Fitting a Minibinder to a Mixed Polar and Nonpolar Site

Nonpolar side chains gain from being buried, whereas charged and polar groups pay for losing water unless they find a partner. A site that mixes the two asks a binder to satisfy both at once. The target here, an SMI1/KNR4 family protein from Microbacteriaceae, offered tryptophan, leucine and isoleucine side chains among aspartates and exposed loop backbone. All structures and all statements about binding came from computation, with no experiment behind them.

The target sequence was: MTQVGLDEIERKYQLPLPADVRALWGWHDGADRTANSGFGDLFPQLTSAIDWAALTLRIRRDGDADDIWGADREPSAATRWVTLKGGQTSTEIDVTDPARGDCLVFIQDPTSPLDGFPRFTLTESIEGWILAVEIGYWYVEDGRWQYRPENYPSTPDRWRM

The starting minibinder, of 91 residues, was: MGFSEAELLLKFLMNQIQAAVRSKSERAAEIFKKLYRRYVKEVDGKLVLKLPDGRKAPLTPKQAELVERVYRKFANGDEDEEIDLDEYEDL

Here is the predicted structure of the unmutated complex.
């Protein structure tokens, strides 16, 4: 996506984007949908990534969050996310502080209270993806991404995207 | 091209259904029941999604069937009803 396109999205959503997020979606606006992976909603287009994150946050906060999720460790009203991977367990980039150059990423499960522990940086996540592909943990078969957990019995969380 | 709000809400609901049915998550079942009550409405005999912005999006017949079956299962406590999610993967 162009820098003008990124600026238009920031203005549309009133969401300043950190430099590493702008670099990632500036490189490519999400995964090609015709190459649908075995991972489902990995690396969506930026508008979808923002919309999914906003919907997730709204649902966690909507009404009385204590009635749905429990009170512990719910996101504050100021929290902003961009979704790196959608699905039942989503991977969210914390973009609350747009001055950060190394956004933190965490995996959240909407069926449980927010696990507020940052797991790795966005850079570490991308490097993990590249390594997993390079060593053959992730591979393409019949036009779909597959993975080989049996050949790699101890895999780090950053590979599971 | 991005997802519509209806598509995103439906994906979120389907994620809870998968956790409740395949993984037997009691928490996902409770969350799904609350989401159903908030976002799934009947209008003129048809189930629709009431979107966060107030618009209404129709469910397909298979989507409506699945959402309603799962809701009845967990709202009525019918543990003997088995729901095969593979029958619905083409939704």
């Amino acid at each position: 996506m162009t820098q003008v396109g990124l600026d238009e999205i920031e203005r549309k959503y009133q969401l300043p984007l950190p430099a590493d997020v702008r670099a990632l979606w500036g490189w490519h606006d999400g995964a090609d949908r015709t190459a649908n992976s075995g991972f489902g909603d990995l690396f969506p287009q930026l508008t979808s990534a923002i919309d999914w994150a906003a919907l997730t946050l709204r649902i966690r906060r909507d009404g009385d969050a204590d009635d749905i999720w429990g009170a512990d460790r719910e996101p504050s009203a100021a929290t902003r996310w961009v979704t790196l991977k959608g699905g039942q367990t989503s991977t969210e980039i914390d973009v609350t502080d747009p001055a950060r150059g190394d956004c933190l990423v965490f995996i959240q499960d909407p069926t449980s209270p927010l696990d507020g522990f940052p797991r790795f940086t966005l850079t570490e996540s991308i490097e993990g993806w590249i390594l997993a592909v390079e060593i053959g943990y992730w591979y393409v078969e019949d036009g779909r991404w597959q993975y080989r957990p049996e050949n790699y019995p101890s895999t780090p969380d950053r590979w599971r995207m | 091209m991005g997802f519509s709000e209806a598509e995103l809400l439906l994906k979120f609901l389907m994620n809870q259904i998968q956790a409740a049915v395949r993984s037997k998550s009691e928490r996902a079942a409770e969350i799904f029941k609350k989401l159903y009550r908030r976002y799934v409405k009947e209008v003129d005999g048809k189930l629709v999604l009431k979107l966060p912005d107030g618009r209404k999006a129709p469910l397909t017949p298979k989507q409506a069937e699945l959402v309603e079956r799962v809701y009845r299962k967990f709202a009525n406590g019918d543990e003997d009803e088995e729901i095969d999610l593979d029958e619905y993967e083409d939704l």

The binder faced the site mainly with its first two helices. In the first, Leu8 and Phe12 lay against target Trp52 and Ile59 respectively, and Lys11 paired with target Asp41. In the second, Ile31 met target Ile68 and Trp69, and Arg38 paired with target Asp62. Each step altered the working design, the best so far, and was compared with it. Every replacement was in the binder.

After the first replacement, tyrosine 39 to alanine, the predicted affinity was lower. This second-helix tyrosine had rested against target Ile59 and hydrogen-bonded to target Asp62. A methyl group could presumably do neither job, although the variant gave no reliable pose in which to check.

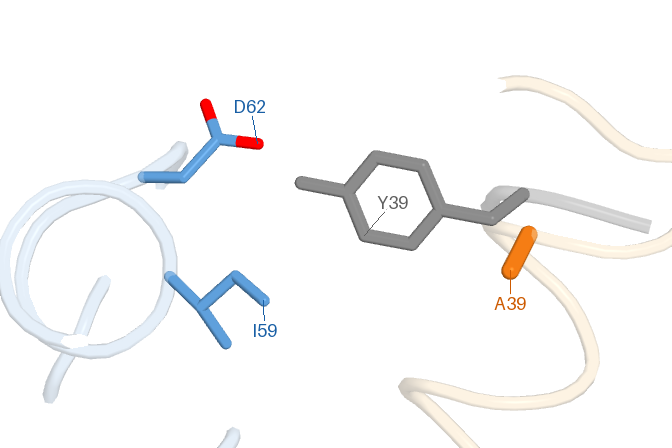
Tyrosine 39 to alanine, overlaid on the earlier design's pose near target Ile59 and Asp62, with the old side chain gray, the new one orange and target residues blue. Here and below, any dashes link polar atoms that lie close in one sampled model; a bond that most other predictions lack is treated as absent in the text.

In the model, leucine 35 to asparagine appeared to leave the binder no better or worse at binding. Both side chains, in the second helix, only grazed target Ile59, the asparagine also brushing Asp62 and Gly63. Gains and losses elsewhere may have offset each other, and leucine stayed.

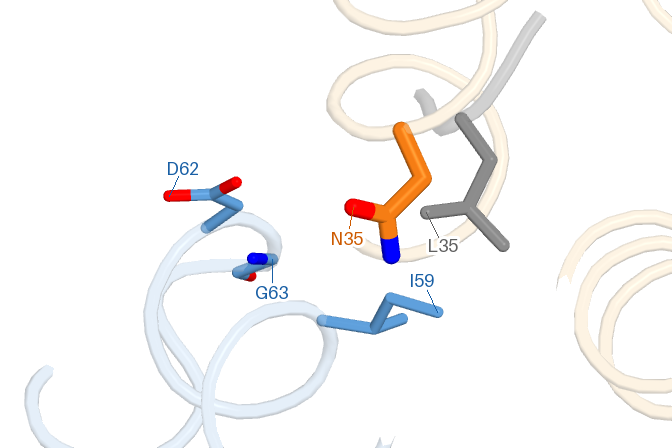
Leucine 35 to asparagine, with target Ile59, Asp62 and Gly63.

Judged against the working design, the alanine 28 to arginine variant had a firmer predicted hold. Alanine, early in the second helix, had simply touched target Thr111. Arginine kept that contact and reached target Asp109 to form a salt bridge, the likely source of the gain. Arg28 was carried forward.

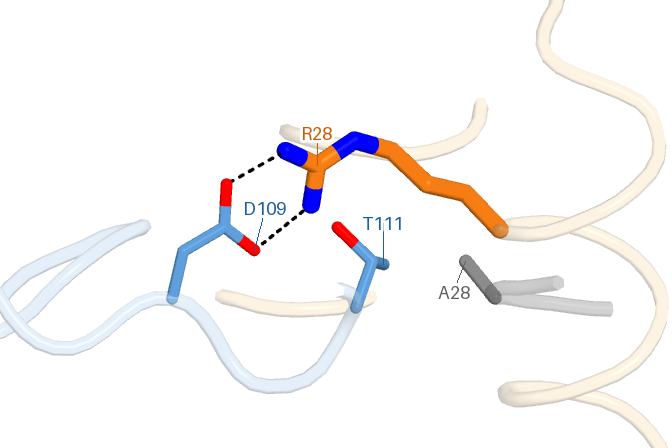
Alanine 28 to arginine, with target Asp109 and Thr111.

The next step modeled leucine 8 to glutamate with tyrosine 39 to phenylalanine, and the pair appeared to impair binding severely. No trustworthy pose emerged. Glutamate would have brought a negative charge to where leucine met target Asp51 and Trp52, and phenylalanine lacked the hydroxyl of a tyrosine that lay against target Ile59. Either could have contributed.

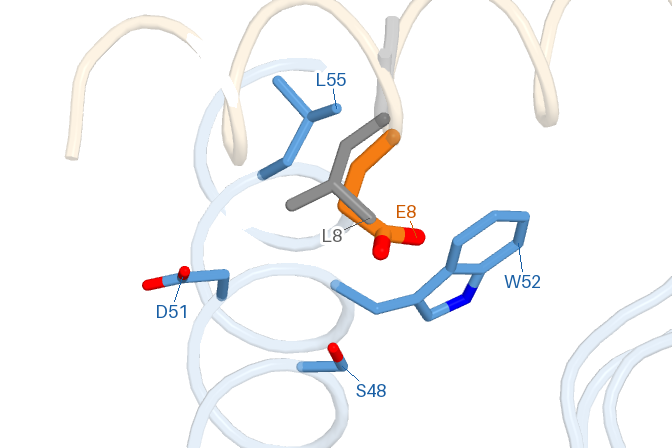
Leucine 8 to glutamate, with target Ser48, Asp51, Trp52 and Leu55.

For leucine 8 to histidine with glutamine 18 to phenylalanine, the computed binding was weaker. Histidine still met target Trp52 but exchanged Asp51 for Leu55, putting a polar ring on nonpolar surface. Further along the first helix, Phe18 lost the glutamine's hydrogen bond to target Gln88 and found no lasting substitute.

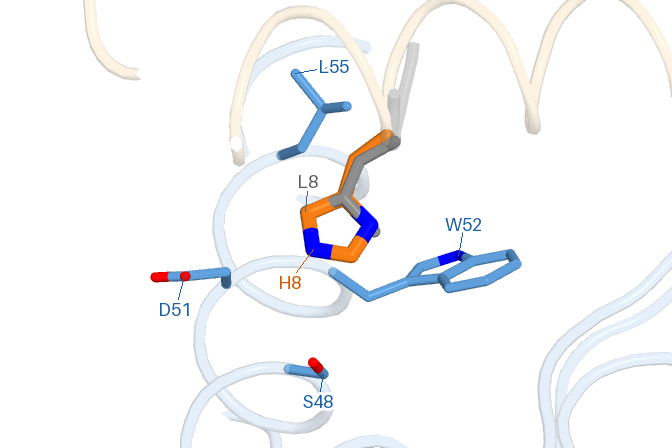
Leucine 8 to histidine, with target Ser48, Asp51, Trp52 and Leu55.

The sequence containing glycine 2 to proline was predicted to bind about as tightly as before. Either residue, in the binder's N-terminal loop, only skimmed target Gln45, Thr47 and Ser48. Binder Ile31 lost touch with target Trp69 at no evident cost, and glycine was retained.

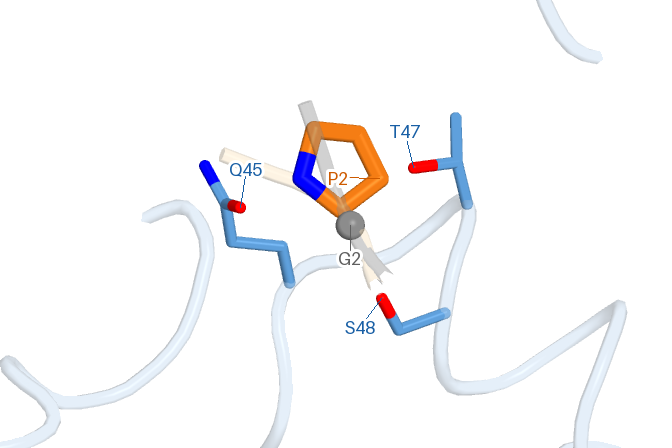
Glycine 2 to proline, with target Gln45, Thr47 and Ser48.

After leucine 9 to phenylalanine and tyrosine 39 to glutamine, the predicted affinity was far lower. Leu9, in the first helix, had lightly touched target Leu55 and Ile59, and Tyr39 had covered Ile59. Crowding by the new ring or loss of the old one could explain the result, but the variant could not be placed with confidence.

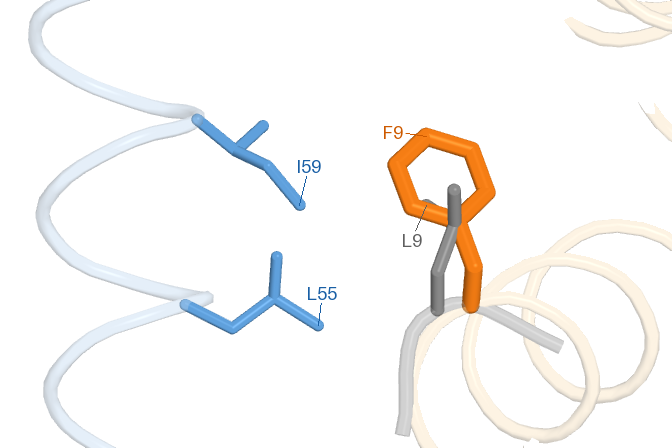
Leucine 9 to phenylalanine, with target Leu55 and Ile59.

In the model, glutamate 5 to alanine with glutamate 89 to histidine appeared to leave the binder much worse at binding, and without a dependable pose. Glu5, in the first helix, had paired with target Arg58 in the starting design, but neither it nor the loop residue Glu89 made a steady contact in the working design. The contacts did not explain the loss.

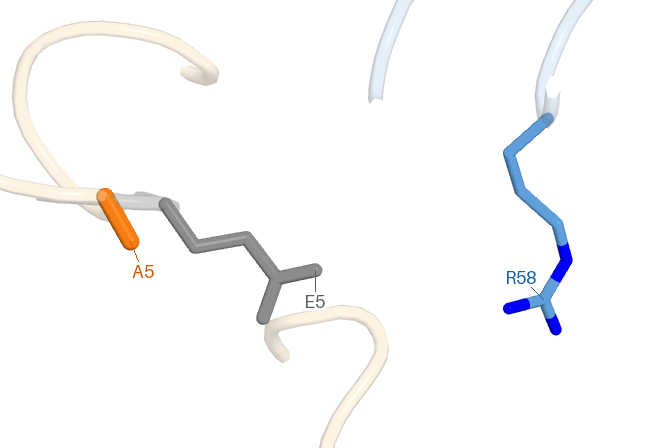
Glutamate 5 to alanine, with target Arg58.

Against the working design, the variant with glycine 2 to proline and leucine 8 to phenylalanine had a looser predicted hold. Pro2 made no stable contact, and Phe8 lay against target Trp52 and Leu55 instead of Asp51 and Trp52. Since the proline alone had been neutral, the phenylalanine was the likelier cause, suggesting that shape mattered here as well as nonpolar character.

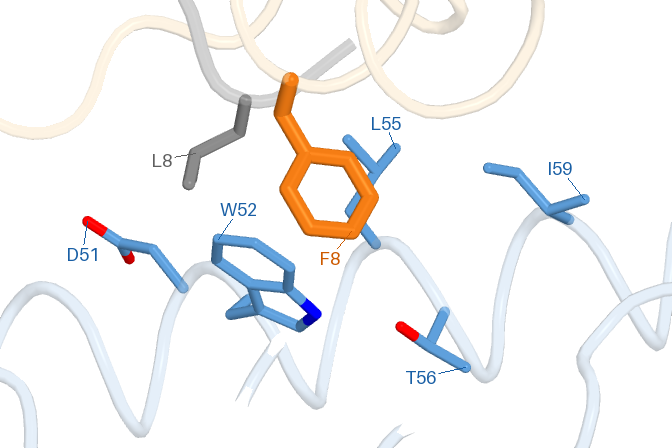
Leucine 8 to phenylalanine, with target Asp51, Trp52, Leu55, Thr56 and Ile59.

Leucine 8 to valine and lysine 34 to histidine were modeled together and appeared to impair binding greatly. Leu8 had met target Asp51 and Trp52, while Lys34, in the second helix, had lain along target Ile68 in an acidic loop. Both new side chains were shorter, and histidine is mostly uncharged, but no credible pose showed what had failed.

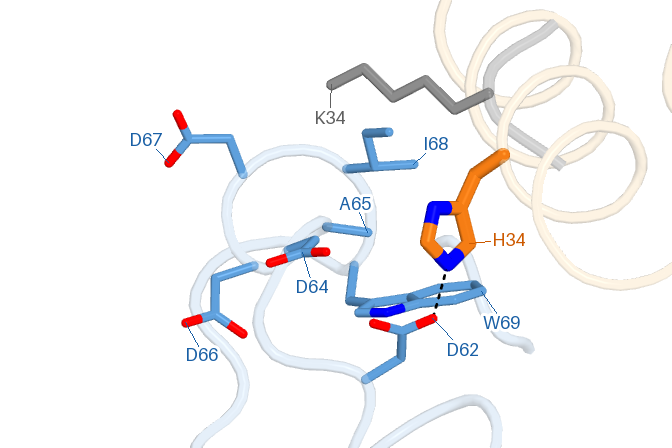
Lysine 34 to histidine, with target Asp62 and the stretch from Asp64 to Trp69.

For leucine 8 to valine with glutamine 18 to phenylalanine, the computation gave weaker binding. Valine reached target Asp51, Trp52 and Leu55, while Phe18 merely brushed target Gln88 in place of a hydrogen bond. Valine could therefore fit a bound pose, which hinted that His34 had contributed to the previous, larger loss.

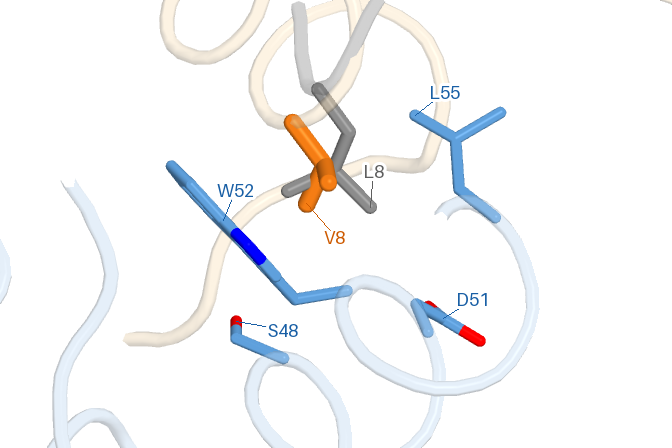
Leucine 8 to valine, with target Ser48, Asp51, Trp52 and Leu55.

The sequence containing lysine 11 to methionine and arginine 28 to glutamate was predicted to bind far more loosely. Lys11 had bridged to target Asp41 while lying against Trp52, and Arg28 had bridged to target Asp109. No reliable pose remained. Removing one positive charge and reversing the other, both opposite carboxylates, plausibly explained the loss, though their shares were unknown.

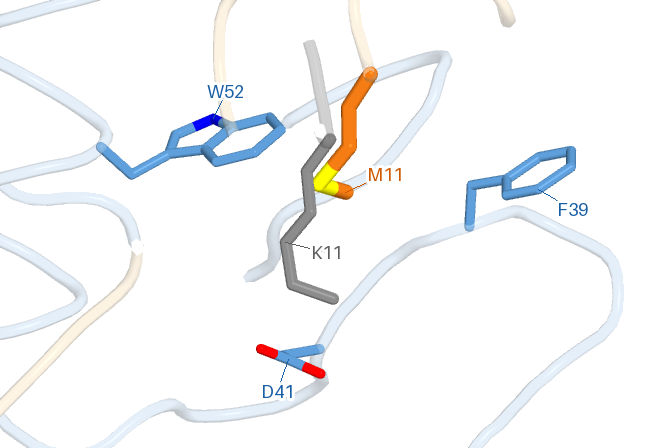
Lysine 11 to methionine, with target Phe39, Asp41 and Trp52.

After proline 52 to glycine and glutamate 89 to arginine, the predicted affinity was about the same. The binder's loop proline had rested on target Leu55 and Arg58, whereas glycine scarcely reached Arg58. Position 89 made no steady contact with either charge. The proline's packing seemed dispensable in this pairing, but neither replacement was kept.

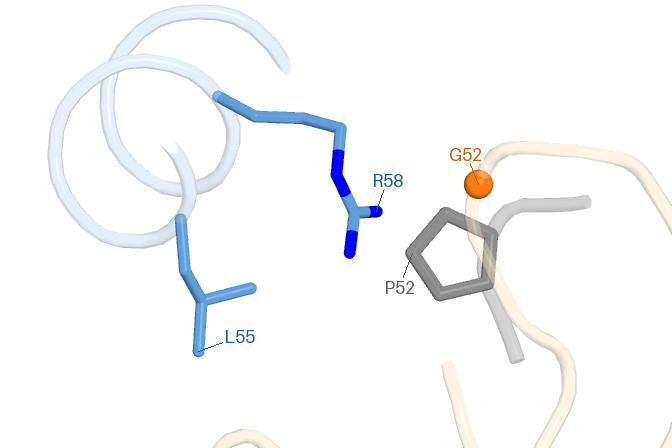
Proline 52 to glycine, with target Leu55 and Arg58.

In the model, methionine 1 to glutamine with arginine 22 to glutamine appeared to leave the binder better at binding. Gln1 gave up a faint contact with target Gln45. At the end of the first helix, Gln22 hydrogen-bonded to target Gln88, which arginine had only grazed, and binder Arg27 gained a bond to the backbone of target Ile68. Pairing two amides offered a reasonable explanation, though neither replacement was tested alone. Both entered the working design.

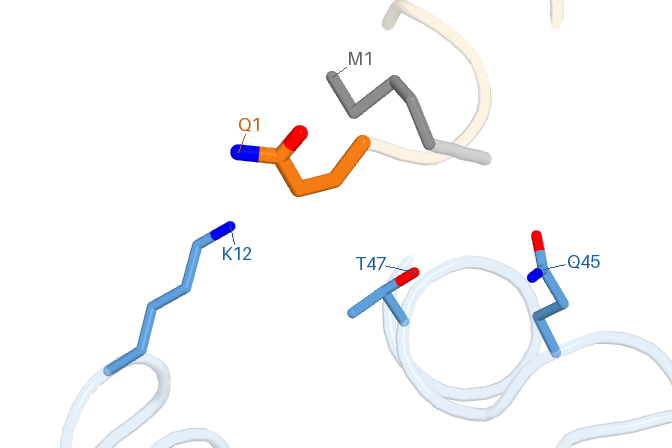
Methionine 1 to glutamine, with target Lys12, Gln45 and Thr47.

Relative to this new working design, the asparagine 15 to aspartate variant had a looser predicted hold. Asn15, in the first helix, had hydrogen-bonded to the backbone of target Gly87. Aspartate bonded to the backbone of Gln88 instead, and binder Gln22, Arg27 and Arg38 lost hydrogen bonds. A carboxylate cannot donate a hydrogen bond as an amide can, which probably unsettled the fit.

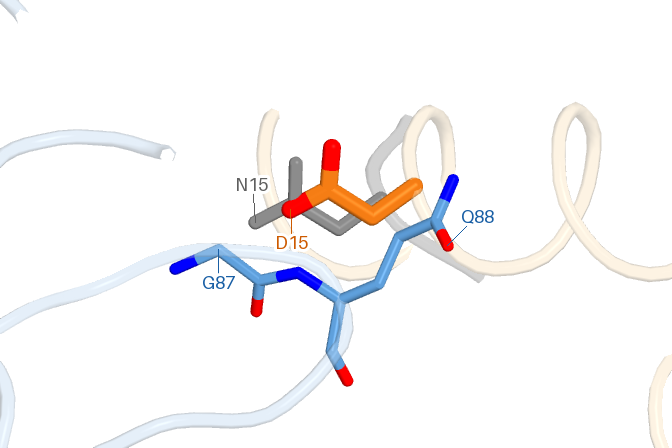
Asparagine 15 to aspartate, with target Gly87 and Gln88.

Phenylalanine 3 to tyrosine was modeled next and appeared to leave binding essentially unaffected. In the N-terminal loop, phenylalanine had skimmed target Arg33, Ser48 and Asp51, whereas tyrosine lay against Arg33 and hydrogen-bonded to it. An exposed bond may have gained little over bonding to water, and the working design stood.

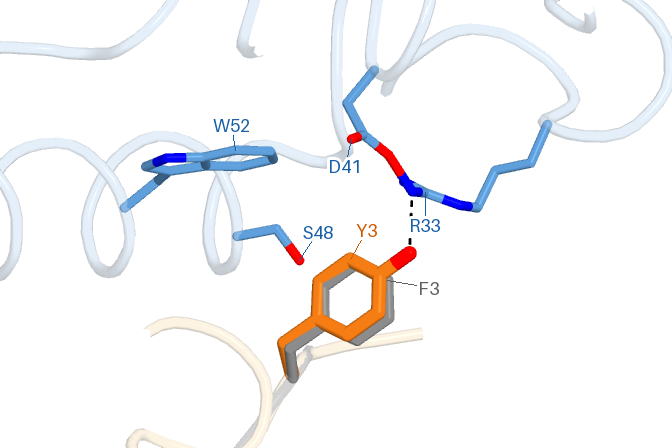
Phenylalanine 3 to tyrosine, with target Arg33, Asp41, Ser48 and Trp52.

For glutamine 22 to lysine with glutamate 65 to aspartate, the computed binding was weaker. Lys22 lost the hydrogen bond to target Gln88, while position 65, in the third helix, had no steady contact before or after. Like the earlier arginine, lysine seemed a poorer partner for that amide, although an indirect effect of Asp65 was not excluded.

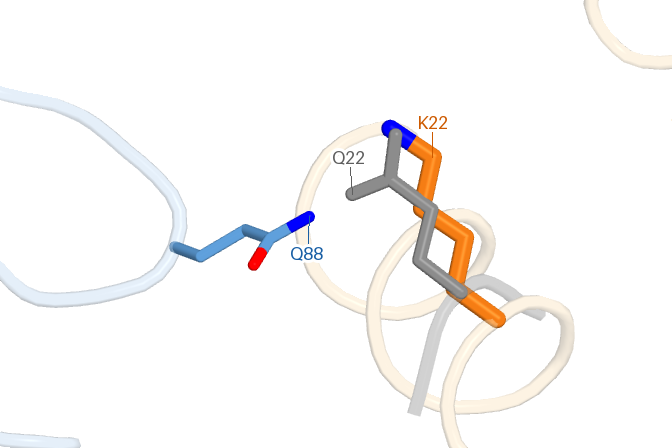
Glutamine 22 to lysine, with target Gln88.

The sequence containing phenylalanine 3 to tyrosine and glutamine 16 to arginine was predicted to bind more tightly. Gln16, in the first helix, had hardly reached target Gln88 and Pro110. Arginine lay against both and hydrogen-bonded to the Gln88 backbone. Tyr3 now bonded to target Asp41 and, through its backbone, to Ser48. Tyrosine alone had been neutral, which pointed to the arginine, though the tyrosine's new contacts left room for a joint effect. Both were kept.

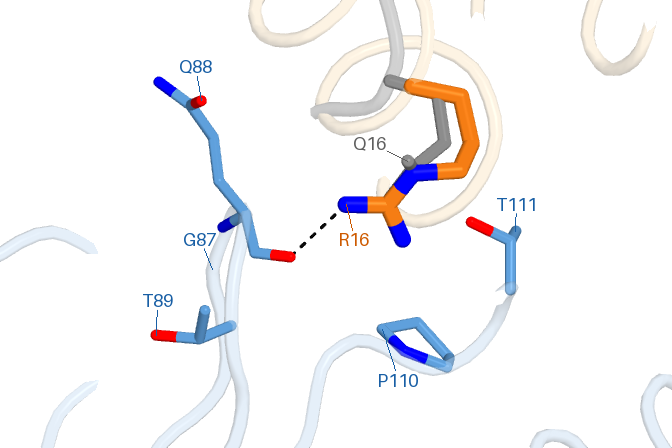
Glutamine 16 to arginine, with target Gly87, Gln88, Thr89, Pro110 and Thr111.

That variant was the best overall. It carried Gln1, Tyr3, Arg16, Gln22 and Arg28, had a confidently modeled interface, and was predicted to bind far better than the start.

The final sequence was: QGYSEAELLLKFLMNRIQAAVQSKSERRAEIFKKLYRRYVKEVDGKLVLKLPDGRKAPLTPKQAELVERVYRKFANGDEDEEIDLDEYEDL

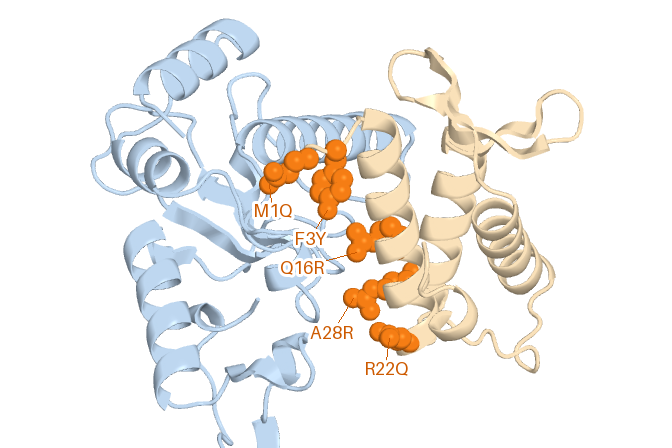
The final complex, with the target pale blue, the binder pale orange and the side chains that differ from the start as orange spheres.

The predictions favored a nonpolar center, with binder Leu8 against target Trp52, Phe12 against Ile59 and Pro110, and Ile31 against Ile68 and Trp69, though the last two binder positions were never varied. Around it they favored positive side chains facing aspartates: Lys11 for target Asp41, Arg28 for Asp109, and Arg38 for Asp62 and Asp66. The target's Gly87 and Gln88 were best served by neutral amides at binder positions 15, 18 and 22 and a long hydrogen-bond donor at 16.

The predictions argued against a carboxylate at binder position 15 and against replacing Tyr39, even though it made no firm contact in the final model. On the weaker evidence of paired replacements, they also disfavored any tested substitute for Leu8, an aromatic ring at 18, a positive charge at 22, and loss of the positive side chains at 11, 28 and 34.